A largely helical patch on holo-[acyl-carrier-protein] synthase from Gordonia poses a mixed chemical problem. Aromatic and aliphatic side chains lie beside carboxylates and arginines, so a binder must cover nonpolar surface without stranding charges. The binder examined here was a nanobody. All structures were modeled, and every effect on binding is a prediction drawn from them.

Target sequence: MRISVGCDLIDVADVAESIDTFGDRYLHRVYTEQEVAACEGSAFAERLAARFAAKEAVIKALGMVDVPTPLREIEVVSRAGVPSVVLSGGVARWADACGWSGSSVSLSHTGSQAMAVVMGFVRE

Starting nanobody: EVQLVESGGGLVQAGGSLRLSCVASGISLSRKMRAWYRQPPGNERDWVATISRLMIFYADSVKGRFTVSRDNAKNTLYLQMNSLEPEDTATYYCWDKASEIWGQGTLVTVSS

Computed backbone of the complex, before any changes:
């Protein structure tokens, strides 16, 4: 089994500006309804930024650089505060082709920055 | 000083294509929100498209016909306009959200 790693660090301000500028157009294009609902409340932009970083980290771990990627197909699901990644559609097919059997994700943020690290478990 | 300079406008027949350029100085275009707006003759300035570190958004009226891209090495933002219609006739402006600076504009005229 091989490990594929991706990580991404982003400015929360970029997410906040997208929300301010485009509202639901931004949110519905990038996030699932479940992801938005999970982030509502305090630190809304920070938590959404961390999930954006997770989607980018998955893309990097899958080697999908410069490939148009529907970000909603990379969903960060939270169960009792523990995040995980669920893939669907074309991204799921790409991951299967690469031999991904599972993944692990960790998220973190401050008031100004958010990051994610993703490890994909790859069958040989 | 921050400056944005648009170029590439001109006269084109309906169905044609043009590529607009916006060269920035005094700021980096990488990882910053930038937009294209247009002002039809005698009308208000309308949003066309926005590119950010995160993604690209298009107005419904241009979706599928216009493409935004950037070349960070040249500090340049592009607007590729295909399948142009007379309704696309306008002065096109490049805009930087952080500095709120506008370019001078470049005129696009689409003849029927």

Residues are numbered sequentially along each chain, without an antibody scheme. All substitutions were in the binder's CDR loops.

## Trial 1: position 33

Met33 to Val, in CDR1, pushed predicted binding upward and was kept. Both side chains packed against target Glu17, but with valine, binder Ser52 gained a hydrogen bond to target Ser18 and contact with Phe22. Binder Arg53 reached target Asp14, while framework Trp47 left target Phe22. The shorter side chain may have let CDR2 settle differently.

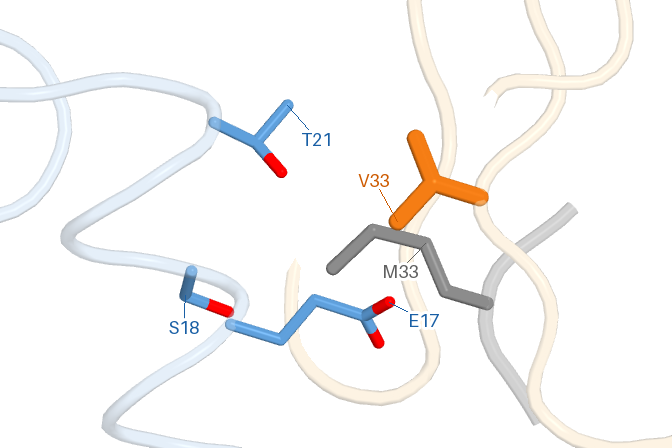
Met33 to Val near target Glu17, Ser18 and Thr21, with the old side chain gray, the new orange and target residues blue. Here and below, any dashes link polar atoms that lie close in one sampled model; the description keeps to bonds found in a majority of the models.

## Trial 2: positions 52 and 57

Set against the running best, Ser52 to Gln with Phe57 to Asn, both in CDR2, was predicted to be far inferior. No reliable pose emerged. Serine had bonded to target Ser18, and phenylalanine had lain against target Phe22, Arg25, Tyr26 and Arg29. Glutamine may have been too long, or asparagine too small and polar.

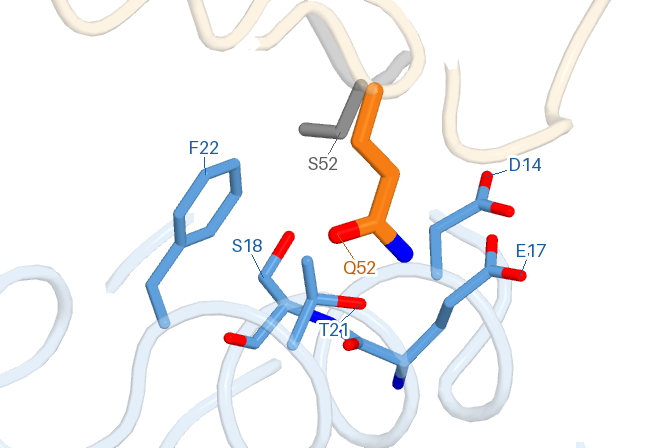
Ser52 to Gln, overlaid on the earlier pose, near target Ser18 and Phe22.

## Trial 3: positions 56 and 57

With Ile56 to Glu and Phe57 to Arg, the binder was expected to bind much less readily, and it could not be placed with confidence. Isoleucine had only grazed target Arg29. Arginine at 57 would bring positive charge toward target Arg25 and Arg29, a plausible but unisolated cause.

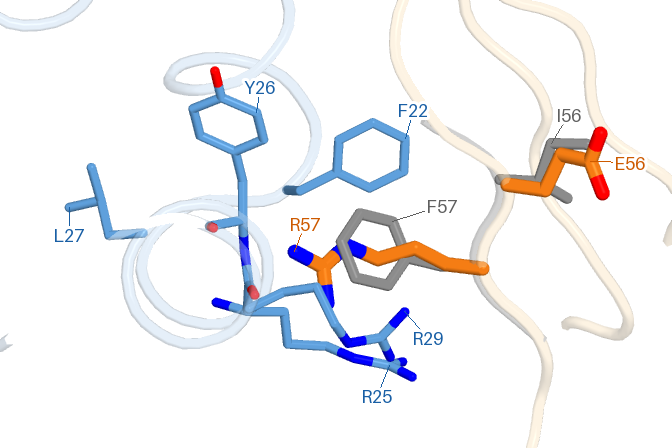
Ile56 to Glu and Phe57 to Arg, overlaid on the earlier pose, near target Arg25, Tyr26 and Arg29.

## Trial 4: positions 57 and 58

Versus the running best, Phe57 to Thr with Tyr58 to Leu bound far worse in the prediction. The pose was uncertain. Tyr58 had bonded to target Arg25 through a backbone hydrogen bond, which need not depend on its ring, whereas threonine could hardly cover the surface that Phe57 had.

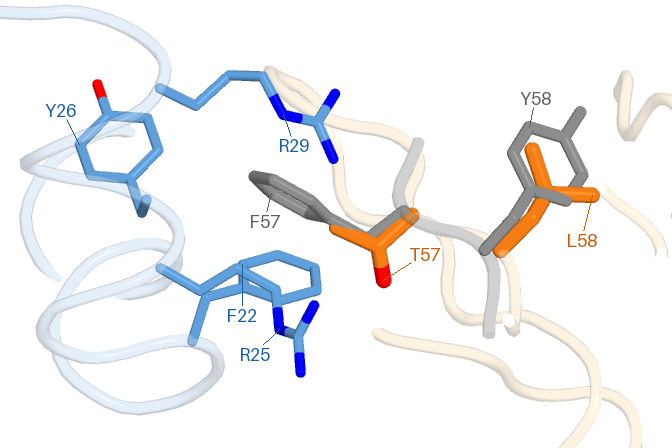
Phe57 to Thr and Tyr58 to Leu near target Phe22, Arg25, Tyr26 and Arg29.

## Trial 5: position 53

The predicted affinity of the Arg53 to Tyr variant decreased sharply. This CDR2 arginine had formed a salt bridge with target Asp14, which a neutral ring cannot reproduce. Losing that charge pair may explain why no dependable pose remained.

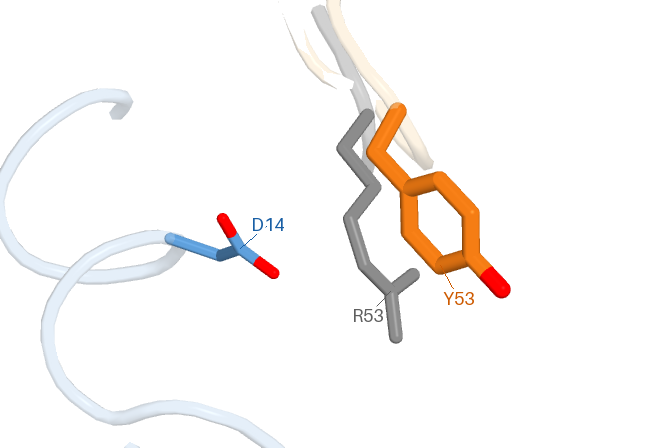
Arg53 to Tyr, overlaid on the earlier pose, near target Asp14.

## Trial 6: positions 53 and 58

Arg53 to Lys with Tyr58 to Ser raised predicted binding, and both were carried forward. Lysine preserved the packing and salt bridge with target Asp14, while position 58 lost its backbone bond to target Arg25. Either cation evidently suited Asp14, but the contacts did not explain the gain.

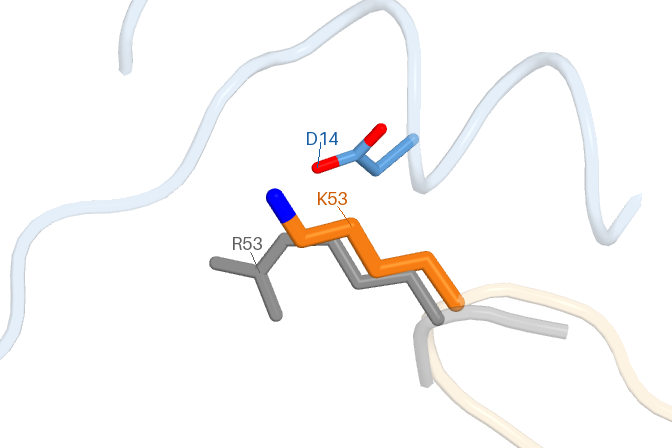
Arg53 to Lys near target Asp14.

## Trial 7: position 50

Compared with the running best, Thr50 to Ile was computed to be markedly inferior. Both residues packed on target Phe22 from CDR2, so the contacts offered no explanation. The extra bulk or missing hydroxyl may have mattered.

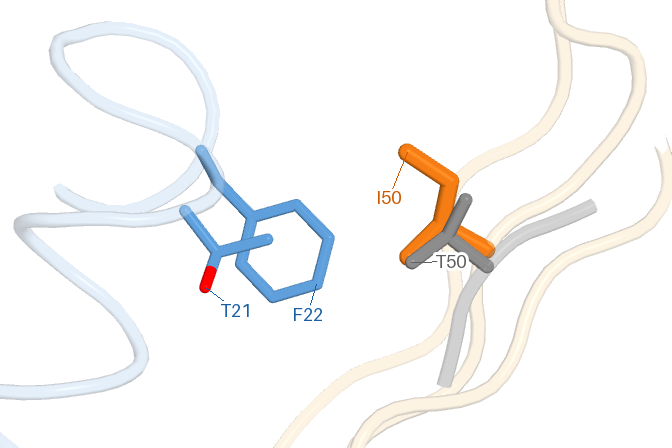
Thr50 to Ile near target Thr21 and Phe22.

## Trial 8: positions 51 and 97

Carrying Ile51 to Val and Lys97 to Gly, the nanobody was predicted to bind far less readily. It had no convincing pose. Ile51 had merely brushed target Phe22, but Lys97, in CDR3, had formed a salt bridge with target Asp20 and a hydrogen bond with Thr21. Removing the lysine was the likelier cause, though neither substitution was tested alone.

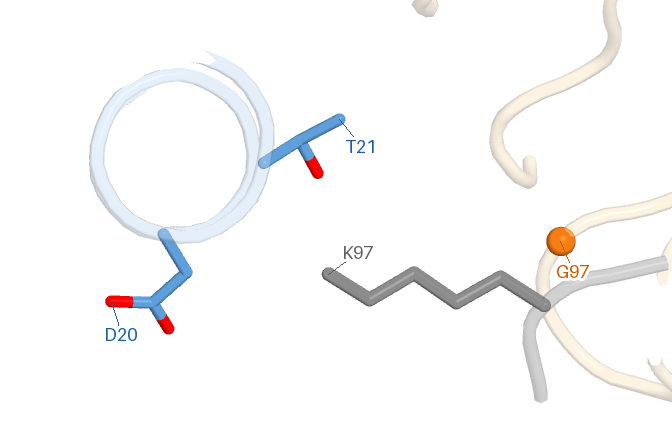
Lys97 to Gly near target Asp20 and Thr21.

## Trial 9: position 32

Lys32 to His, in CDR1, was modeled as binding better than the running best, which it replaced. Lysine had made no lasting target contact. Histidine packed against target Glu17 and hydrogen-bonded to it, including through backbone, and binder Lys53 gained a backbone bond to the same glutamate. A compact hydrogen-bonding ring apparently suited this spot better than a long, flexible cation.

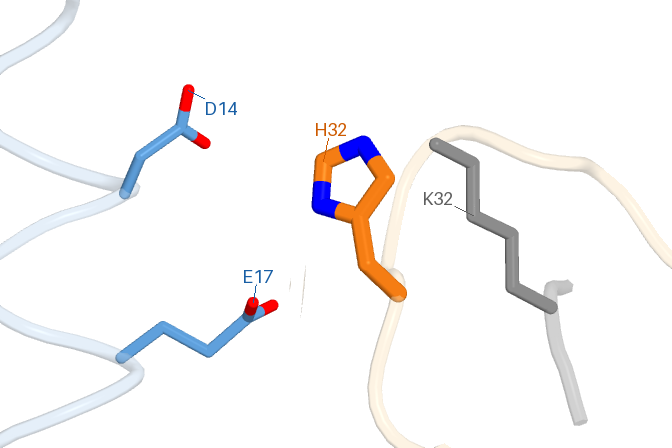
Lys32 to His near target Asp14 and Glu17, with the old binder overlaid on the new pose.

## Trial 10: positions 31 and 55

With Arg31 to Lys and Met55 to Ile, predicted affinity increased, and both were retained. Position 31 still only skimmed target Glu17. In CDR2, Ile55 kept contact with target Phe22 and Tyr26 but exchanged Val30 and Phe52 for Arg29. Binder Leu54 gained target Tyr26, while Lys53 lost its backbone bond to Glu17. Repacking of the nonpolar patch may have helped, but the credit could not be divided.

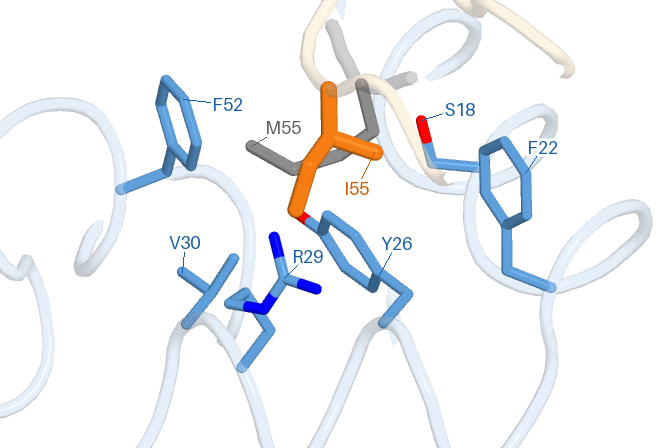
Met55 to Ile near target Phe22, Tyr26, Arg29, Val30 and Phe52.

## Trial 11: positions 57 and 99

Phe57 to Met with Ser99 to Asn drove predicted binding steeply downward. Methionine retained target Phe22, Arg25 and Arg29 but lost Tyr26, and CDR3 position 99 made no steady contact either way. Binder His32 lost its hydrogen bonds to target Glu17, and Val33 left Thr21. New contacts from binder Trp47 and Ile56 to the target arginines did not compensate. The flat ring may have held the wider interface in register.

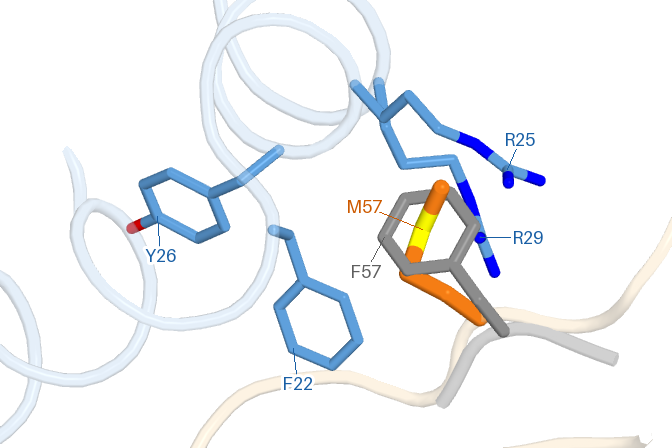
Phe57 to Met near target Phe22, Arg25, Tyr26 and Arg29.

## Trial 12: positions 52 and 53

Against the running best, Ser52 to Lys with Lys53 to Arg proved far inferior in the model. The pose was unresolved. Arginine at 53 had paired with target Asp14 in an earlier design, so suspicion fell on Lys52, probably too long for serine's place beside target Ser18 and Phe22.

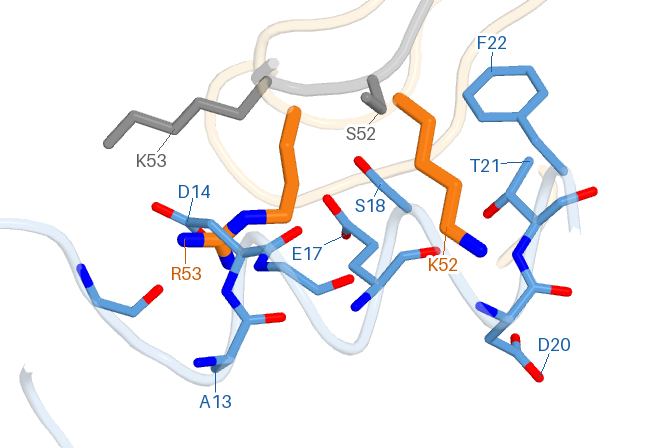
Ser52 to Lys and Lys53 to Arg, overlaid on the earlier pose, near target Asp14, Ser18 and Phe22.

## Trial 13: positions 53 and 54

Given Lys53 to Leu and Leu54 to Ile, the binder was expected to engage the target much less readily. No trustworthy pose was found. Leu53 could not form the salt bridge to target Asp14, and earlier branching at 54 may have disturbed leucine's fit against target Ile10, Asp14, Val15, Tyr26 and Phe52.

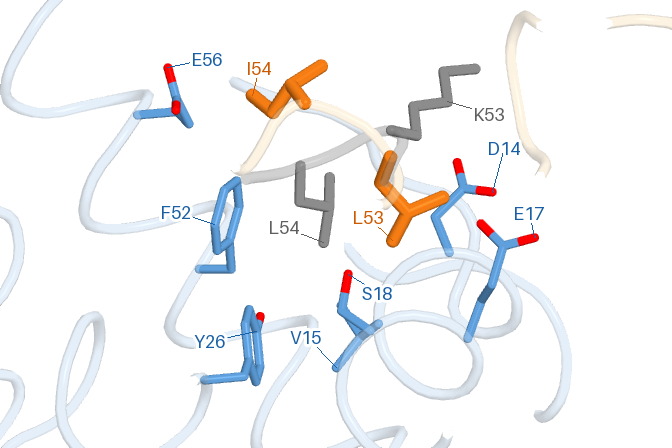
Lys53 to Leu and Leu54 to Ile, overlaid on the earlier pose, near target Asp14, Val15, Tyr26 and Phe52.

## Trial 14: position 29

Leu29 to Ile was predicted to bind about as well as the running best, and was not adopted. Neither isomer made steady contact with the target from this CDR1 position, consistent with a neutral exchange.

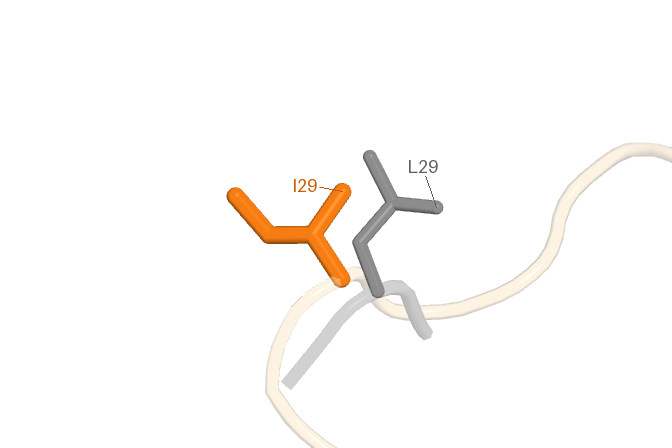
Leu29 to Ile, with no target residue close enough to be drawn.

## Trial 15: positions 30 and 58

Computed affinity fell greatly for Ser30 to Leu with Ser58 to Asn. The serines had made only glancing contact with target Glu17 and Arg25, respectively, and neither replacement made a steady one. Binder His32 lost its backbone bond to Glu17, hinting at a shift in CDR1, although this hardly explained so large a drop.

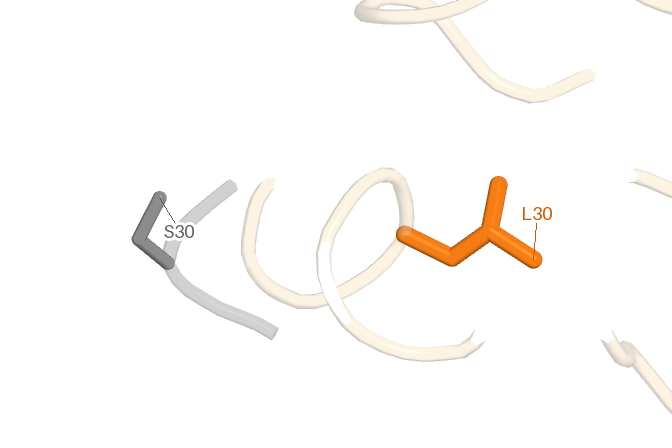
Ser30 to Leu, with the old binder overlaid on the new pose and no target residue close enough to be drawn.

## Trial 16: positions 52 and 57

Ser52 to Asp with Phe57 to Trp lowered predicted binding severely, leaving no credible pose. Aspartate would put negative charge beside target Ser18 and Phe22, near acidic Glu17. Tryptophan might overfill phenylalanine's place among target Phe22, Arg25, Tyr26 and Arg29. Either could have been responsible.

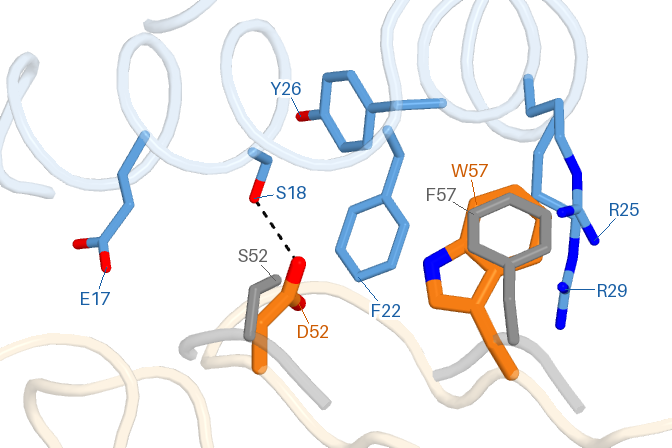
Ser52 to Asp and Phe57 to Trp near target Glu17, Ser18, Phe22, Arg25, Tyr26 and Arg29.

## What the predictions favor

The best design was that of trial 10, combining Lys31, His32, Val33, Lys53, Ile55 and Ser58. It had a confidently modeled interface and far better predicted binding than the starting nanobody.

Final nanobody: EVQLVESGGGLVQAGGSLRLSCVASGISLSKHVRAWYRQPPGNERDWVATISKLIIFSADSVKGRFTVSRDNAKNTLYLQMNSLEPEDTATYYCWDKASEIWGQGTLVTVSS

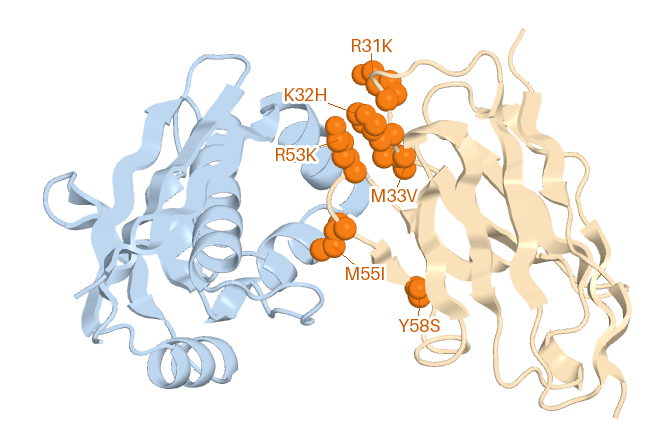
The final complex, with the target pale blue, the binder pale orange and side chains differing from the start as orange spheres.

The predictions favored a nonpolar CDR2 core of Leu54, Ile55 and Phe57, covering the target surface around Val15, Phe22 and Tyr26. Beside target Phe22 they favored small hydroxyl-bearing residues, binder Thr50 and Ser52, the latter bonding to target Ser18. The target's acidic residues each had a partner: a cation at binder 53 for Asp14, His32 and compact Val33 for Glu17, and Lys97 for Asp20.

They disfavored isoleucine at binder position 50 and neutral residues at 53. Every variant that replaced Ser52, Phe57 or Lys97 also fared much worse, although always alongside a second substitution, so the advice to preserve these residues is an inference.